# Side-chain choices for a minibinder against a MIP18 family-like protein

How can a small helical binder cover a surface where oily side chains lie among charged groups and exposed loop backbone? Burying nonpolar surface is generally favorable, but a polar group taken out of water needs a new partner. That is the problem posed by this target, a MIP18 family-like domain-containing protein from Sphingobacteriaceae.

Target sequence: MASFDITDPNSFLKEQMMETLRLVMDPELHINIIDLGLVYGIEIEAPKKRVKVEMTLSSSYCPMGESIVSAVKNCIEGHYEGYEATVDLVWEPVWSYDSITDEGKRLLGL

Starting binder, 65 residues: SPVMRRMLPRLMKKMGVEEMTIPQLEILIAQVRAMIEIVRSPEPKSMYERLVRILLGLKAEREAQ

Backbone model:
């Protein structure tokens, strides 16, 4: 069961931002980046209206990496008034097919 | 959009709304109201307003027990 911590004052905003990021598609797999398991976390500094999206790519040689990063930043900033988003690309833990959600597996026919 | 249409049921299930206590519902309602102030477009705002009404209804049911 995914952890939802009601005592975190940003818990609902984090969940909403995760859902909104389903609008961002991996252009090679045609599956959203959330169901591919590419987003490892969201950190919010709510008083400052800043958010950091910690994510990876399915390959370090992904030619669409900059496009996906831009799409994530634009997606958050376009939906949430006054928020500034940054994307922190990380390569650990290494992404694998085990990171794909149950919905992602269904969408991919796995 | 397909994402917006599925958002409420998915979120309510993920958050465990049906299992929340009255204090937890009050905290969640406050967070959702704060969200309404920051979303840019009317479709998400209207969806969050609907969520507040659902949560207030659940709270009222629990208060009546």
């Amino acid at each position: 069961m995914a952890s939802f911590d009601i005592t975190d004052p940003n818990s609902f905003l984090k969940e909403q931002m995760m859902e909104t990021l389903r609008l961002v598609m991996d252009p090679e797999l045609h599956i959203n980046i959330i169901d591919l398991g590419l987003v490892y976390g969201i950190e919010i500094e709510a008083p400052k209206k800043r958010v950091k999206v910690e994510m990876t790519l399915s390959s370090s040689y992904c030619p669409m990496g900059e496009s996906i990063v831009s799409a994530v930043k634009n997606c958050i900033e376009g939906h949430y008034e006054g928020y500034e988003a940054t994307v922190d690309l990380v390569w650990e833990p290494v992404w694998s097919y085990d990171s794909i959600t149950d919905e992602g597996k269904r969408l991919l026919g796995l | 959009s397909p994402v917006m249409r599925r958002m409420l049921p998915r979120l309510m299930k993920k958050m465990g709304v049906e299992e929340m206590t009255i204090p937890q519902l009050e905290i969640l309602i406050a967070q959702v109201r704060a969200m309404i102030e920051i979303v840019r477009s009317p479709e998400p705002k209207s969806m969050y307003e609907r969520l507040v009404r659902i949560l207030l209804g659940l709270k009222a049911e629990r208060e009546a027990q």

Every structure and binding effect described here is computed, not measured. Each design makes one change to the parent, meaning the best binder so far, and is compared with it. Target residues are labelled as such, and all others belong to the binder.

## Helix 1 and the far end of helix 2

Will L11V, in helix 1, let the binder engage the target more strongly?

Result: No, predicted binding is about as strong, and the parent stays. Leucine touches target E15, Q16 and E19, while the shorter valine reaches only E19. The extra reach appears to matter little.

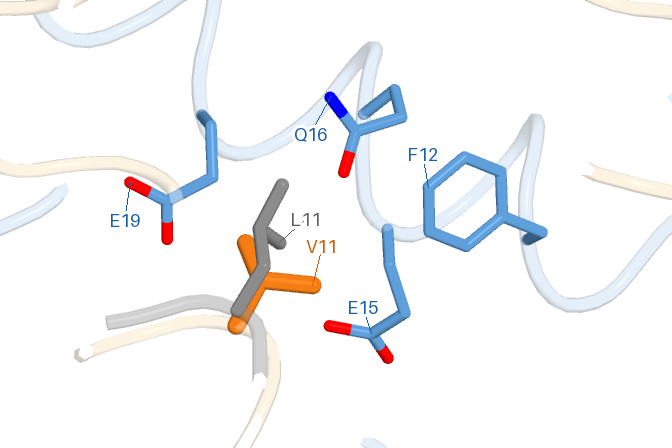
L11V beside target E15, Q16 and E19, with the old side chain gray, the new one orange and target residues blue. Only one of the repeated predictions is pictured each time, with dashes for its possible hydrogen bonds; a bond that most other predictions lack is treated as absent in the text.

Would M35T, in helix 2, be a gain or a loss for binding?

Result: A predicted gain, and this design becomes the parent. Methionine spans target F12, L13, Q16 and Y80. Threonine keeps only F12, while Q31 gains a hydrogen bond to the backbone of target S11. The smaller side chain may let the helix settle better.

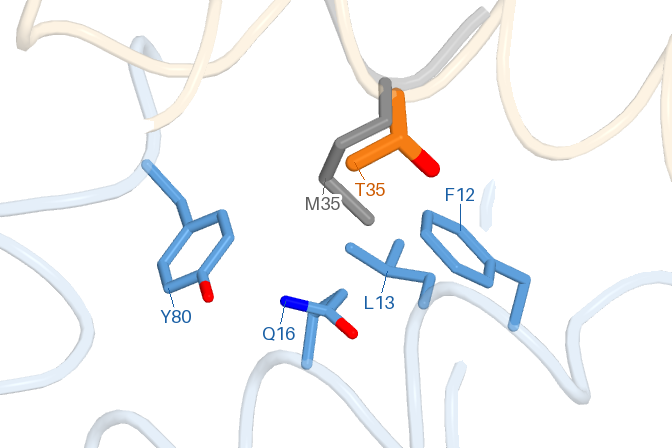
M35T with target F12, L13, Q16 and Y80.

If the I38W variant were made, would it lose grip on the target?

Result: Yes, its modelled grip loosens. At the end of helix 2, isoleucine rests against target L13, Y80 and Y83. Tryptophan keeps target Y83 and the backbone hydrogen bond with target E81, but trades the other two for target K49, suggesting a poor fit to this hydrophobic patch.

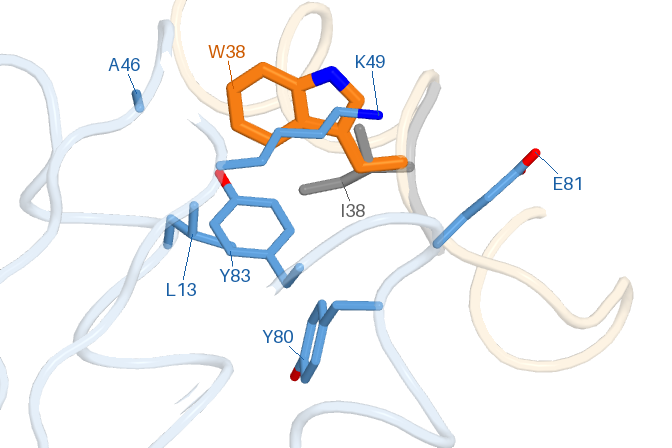
I38W with target L13, K49, Y80, E81 and Y83.

## The middle of helix 2

Will Q31I let the binder hold the target more strongly?

Result: No, less strongly in the prediction. Glutamine hydrogen-bonds to the backbone of target D8, S11 and F12, and to that serine's side chain. Isoleucine still lies against target P9 and F12, but its hydrocarbon side chain cannot make these bonds.

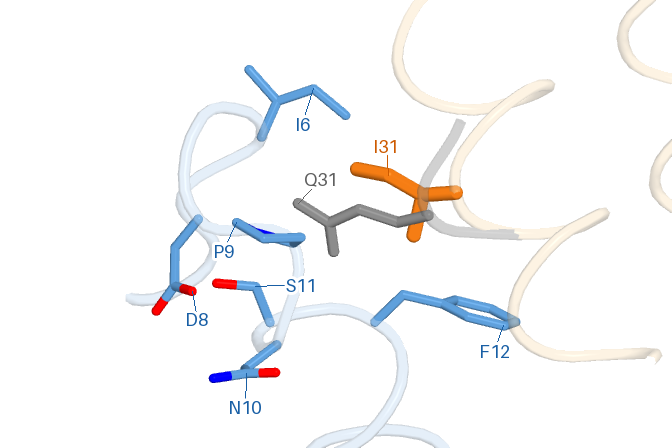
Q31I with target D8, P9, S11 and F12.

Would L28V help or hurt binding?

Result: It is predicted to hurt. Leucine contacts target I6 and F12, whereas valine contacts target F4 and I6. Q31 also loses its hydrogen bonds to target S11, so shortening one side chain seems to unsettle its neighbor a turn away.

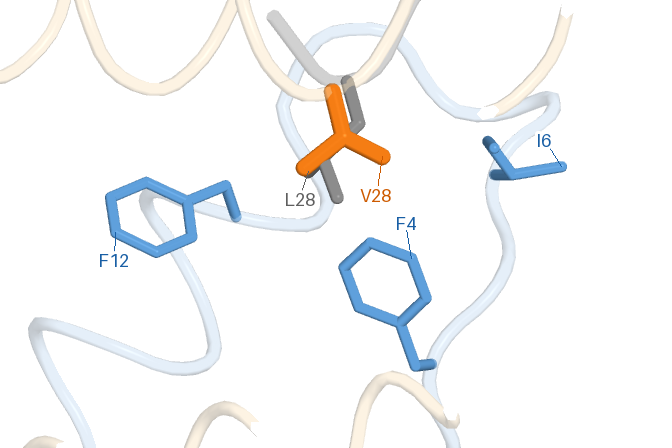
L28V with target F4, I6 and F12.

Would a binder carrying Q31S lose grip?

Result: Yes, its grip is expected to loosen. Serine only grazes target P9 and F12, and glutamine's hydrogen bonds disappear. Although polar, serine is probably too short to reach those partners.

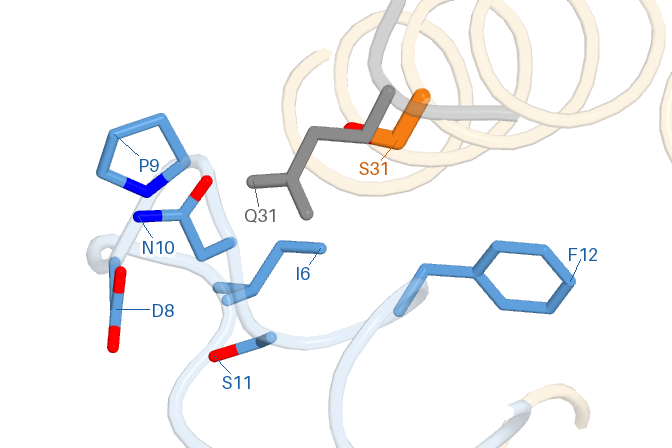
Q31S with target D8, P9, S11 and F12.

Will Q31N, which keeps the amide, strengthen binding?

Result: No, predicted binding weakens. One methylene shorter than glutamine, asparagine merely brushes target D8, P9 and F12 and makes none of the hydrogen bonds. Taken with isoleucine and serine, this suggests that both length and hydrogen bonding matter here.

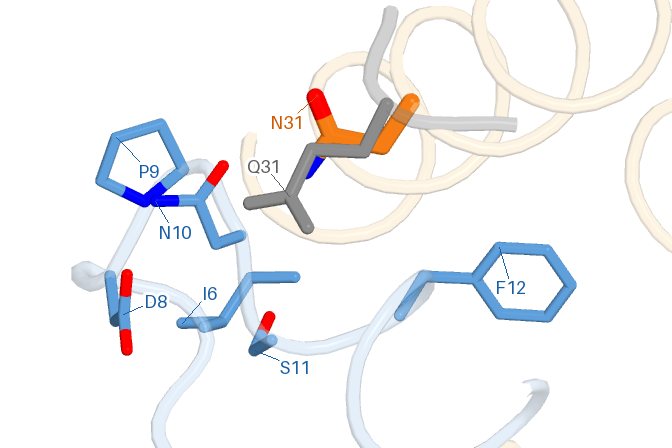
Q31N with target D8, P9, S11 and F12.

Would L28W be a gain or a loss?

Result: A large predicted loss. Tryptophan retains target I6 and F12 and adds target F4 and S11. However, M20 parts from target F4, and Q31 loses its bond to the side chain of target S11. The bulky ring may win its contacts at its neighbors' expense.

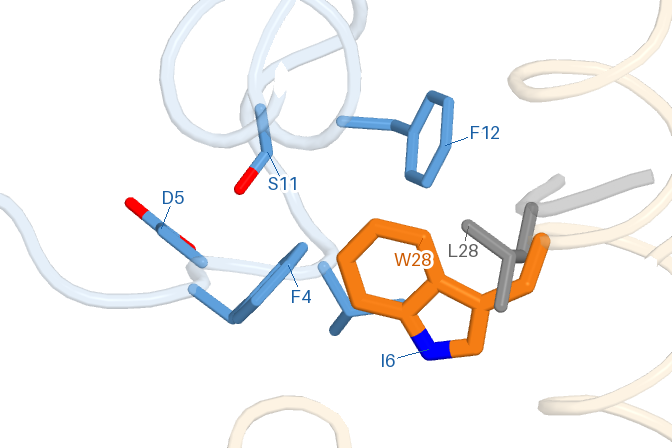
L28W with target F4, I6, S11 and F12.

If the L28Y variant were made, would its grip slacken?

Result: Yes, greatly, according to the prediction. Tyrosine meets target F4 and I6 but gives up target F12, and M20 and Q31 suffer the same losses as with tryptophan. Large aromatics appear to fit this space badly.

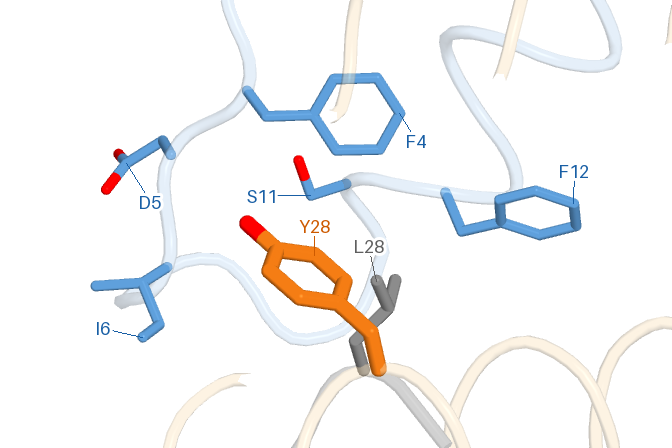
L28Y with target F4, I6, S11 and F12.

Will V32F let the binder engage more strongly?

Result: No, predicted binding is far weaker. Valine sits against target F12, and phenylalanine may be too large for that spot. The variant cannot be placed reliably on the target, so no contacts confirm this explanation.

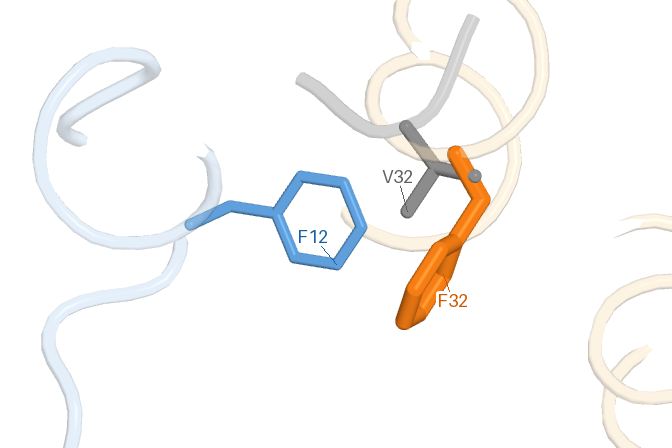
V32F with target F12.

## The flanks of helix 2 and the adjoining loops

Would Q24E, early in helix 2, be a gain or a loss?

Result: Neither one, as computed, so the parent stays. Glutamine and glutamate are similar in shape and both touch target I6. The added charge seems to be tolerated.

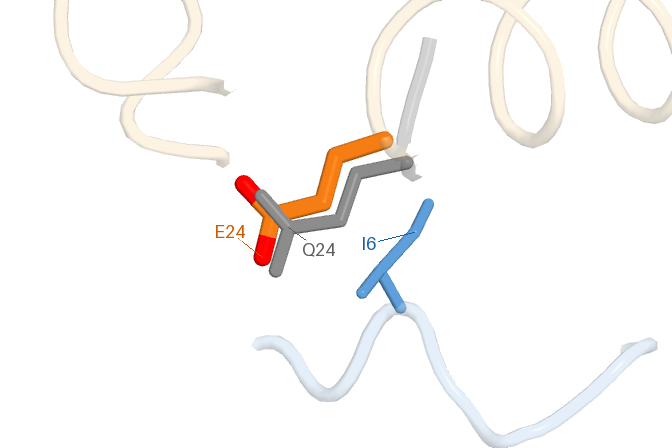
Q24E with target I6.

Would I38Y cost the binder some grip?

Result: Yes, its predicted hold is looser. Like tryptophan, tyrosine keeps target Y83 and the backbone bond but exchanges target L13 and Y80 for K49. R40 also loses its backbone hydrogen bond with target H79. A compact aliphatic side chain seems to suit position 38 better than either ring.

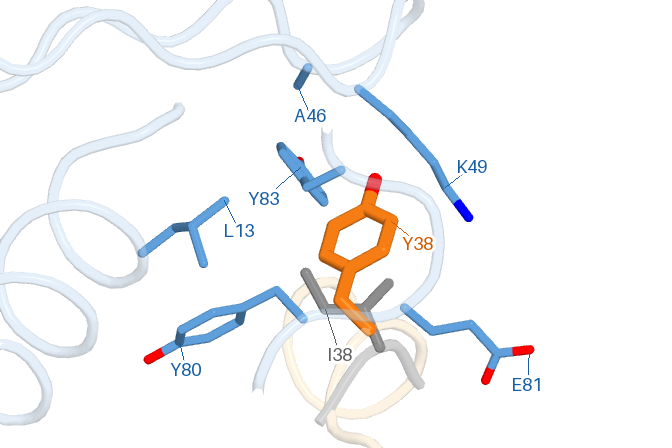
I38Y with target L13, K49, Y80, E81 and Y83.

Will I27W, in helix 2, make binding stronger?

Result: No, modelled binding is much weaker. Isoleucine touches only target I6, while tryptophan also spreads onto target F4 and P9. L28 loses target I6, and Q31 loses target P9 and its bond to the backbone of target D8, which suggests crowding.

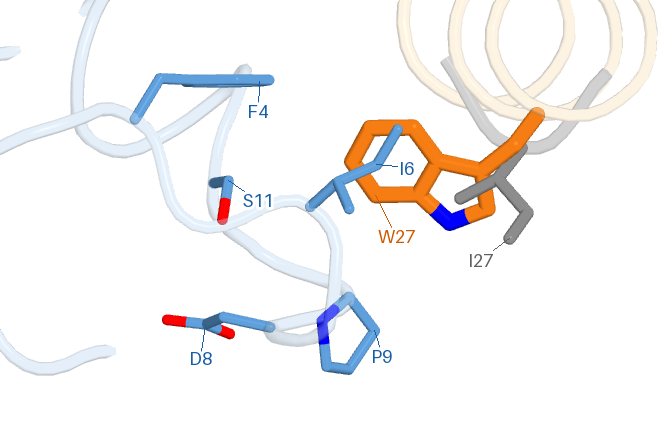
I27W with target F4, I6, D8 and P9.

Would R40Q, in the loop after helix 2, add to binding or subtract from it?

Result: Neither in the prediction, and arginine stays. Glutamine drops a hydrogen bond to the backbone of target G78 and picks up contact with target Y80. The backbone-to-backbone bond with target H79 survives, perhaps explaining the tolerance.

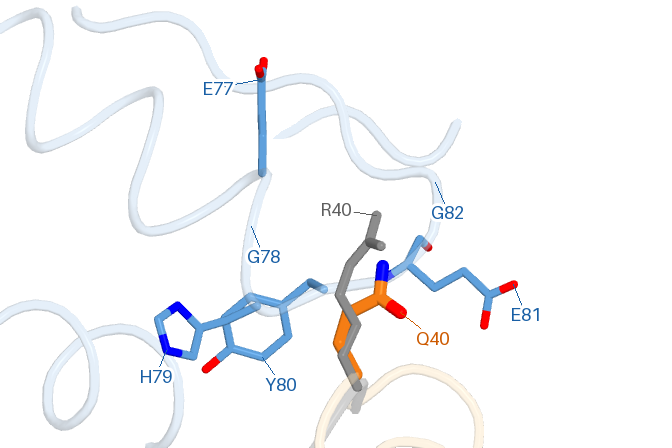
R40Q with target G78, H79, Y80 and E81.

With M20R, in the loop before helix 2, would the binder lose grip?

Result: Yes, its computed grip weakens. Methionine lies against target F4, while arginine moves to target I6, and L28 loses target F12. An uncharged side chain probably suits this oily patch better.

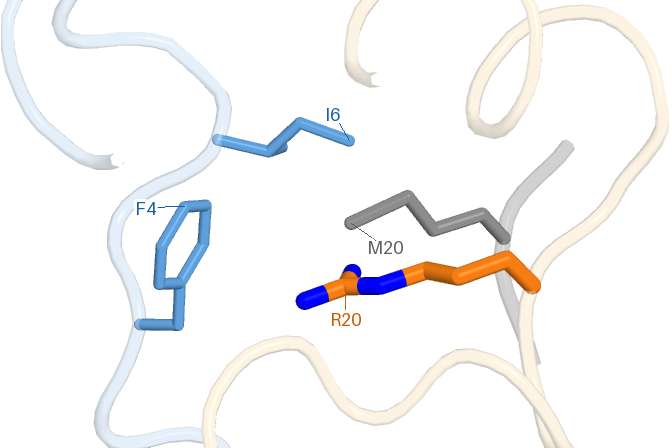
M20R with target F4 and I6.

## Helix 3 and the neighboring interface

Will P44I, in helix 3, let the binder engage more strongly?

Result: Yes, more strongly in the prediction, and this design becomes the parent. Proline has no steady target contact, and isoleucine only skims target Q16 and H79. Such light contacts hardly explain the gain, although removing proline's backbone constraint may contribute.

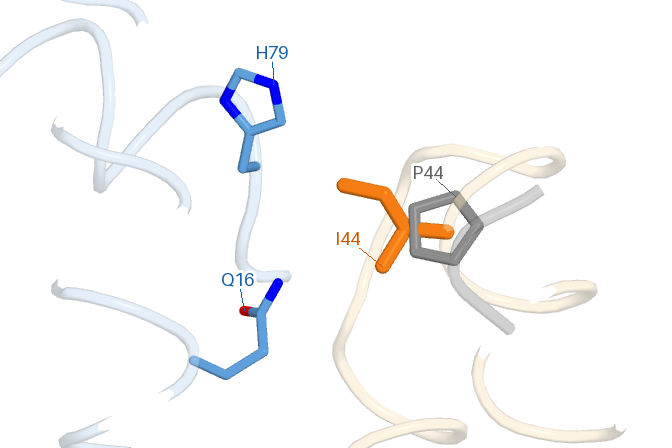
P44I with target Q16 and H79.

Would L28K, back in helix 2, be a gain or a loss?

Result: A large predicted loss. Leucine lies against target I6 and F12, but the lysine variant yields no dependable bound structure to inspect. The cost of burying a charge among hydrophobic residues is a plausible cause.

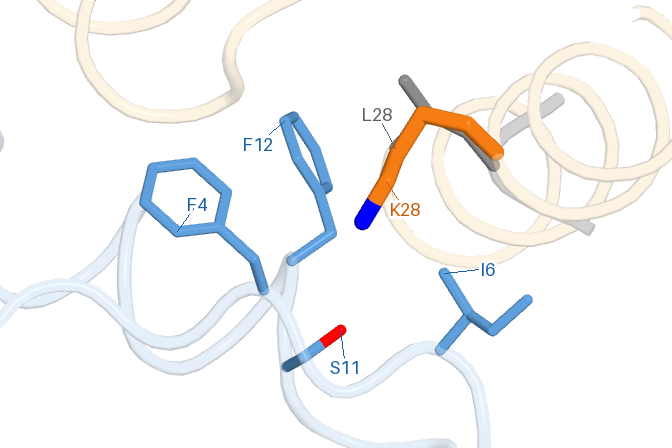
L28K with target F4, I6, S11 and F12.

If Y48D were made in helix 3, would the binder lose grip?

Result: No, its predicted grip tightens greatly, and this design becomes the parent. Like tyrosine, aspartate touches target F12 and hydrogen-bonds to target Q16, though it no longer lies against that glutamine. I44 now settles onto target Q16, L11 reaches target F12 and M4 meets target L23, while I38 loses target Y80. Removing the ring may let helices 1 and 3 sit closer to the target.

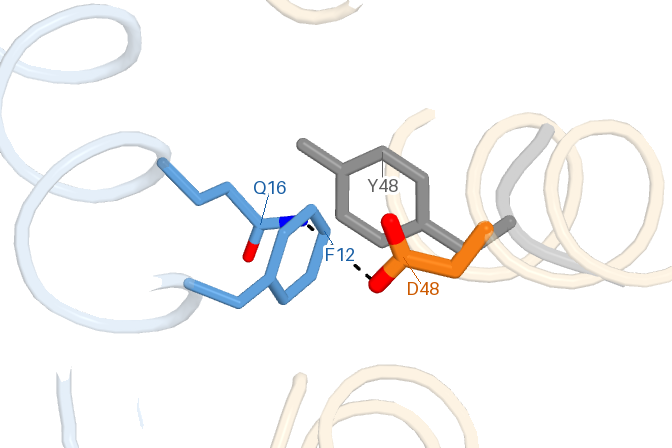
Y48D with target F12 and Q16.

Will the loop change R40K strengthen binding?

Result: No, predicted strength is about the same, so the parent stays. Lysine keeps arginine's contacts with target H79 and E81, touches target Y80 and bonds to the backbone of target E77. As with glutamine, the preserved backbone bond to target H79 may matter more than the side chain.

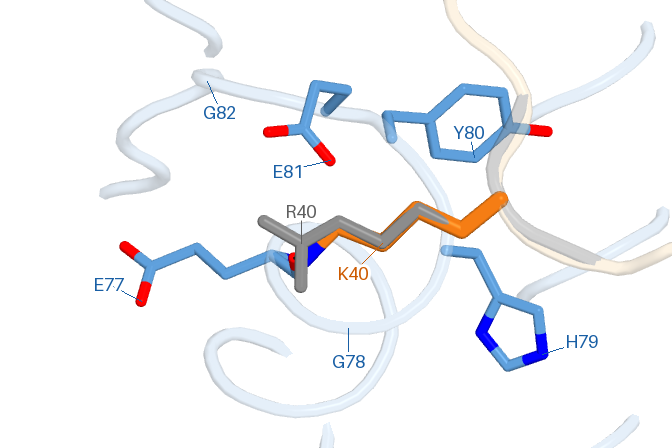
R40K with target E77, H79, Y80 and E81.

## The whole interface

The best design carries M35T, P44I and Y48D. It is predicted to bind far better than the starting binder, with a confidently modelled interface.

Final sequence: SPVMRRMLPRLMKKMGVEEMTIPQLEILIAQVRATIEIVRSPEIKSMDERLVRILLGLKAEREAQ

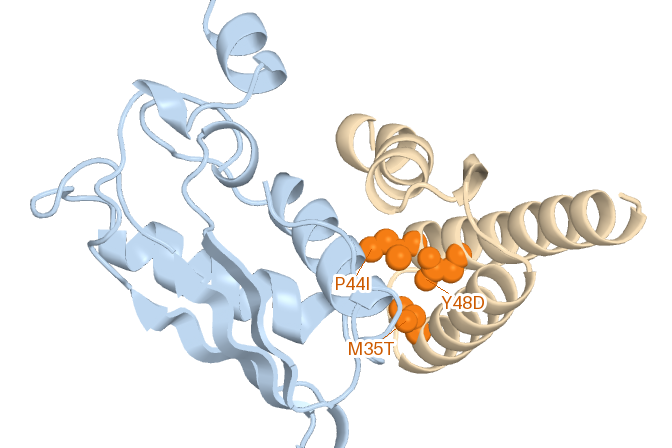
The final complex, with the target pale blue, the binder pale orange and side chains that differ from the start as orange spheres.

The predictions favor a binder that surrounds target F12 and I6 with moderately sized side chains: isoleucine at 27, leucine at 28, valine at 32 and threonine at 35. Beside them, glutamine at 31 has the reach and polarity to bond with the target's backbone. On the flanks, they favor methionine at 20 against target F4 and isoleucine at 38 against target L13 and Y83. In helix 3, they prefer isoleucine to proline at 44 and, with that in place, aspartate to tyrosine at 48, both meeting target Q16. Positions 11, 24 and 40 tolerate the changes tried.

The predictions argue against aromatic rings at 27, 28, 32 and 38, positive charge at 20 and 28, and shorter side chains at 28 and 31. On this target, they favor side chains that preserve their neighbors' interactions over those that simply touch more of the surface.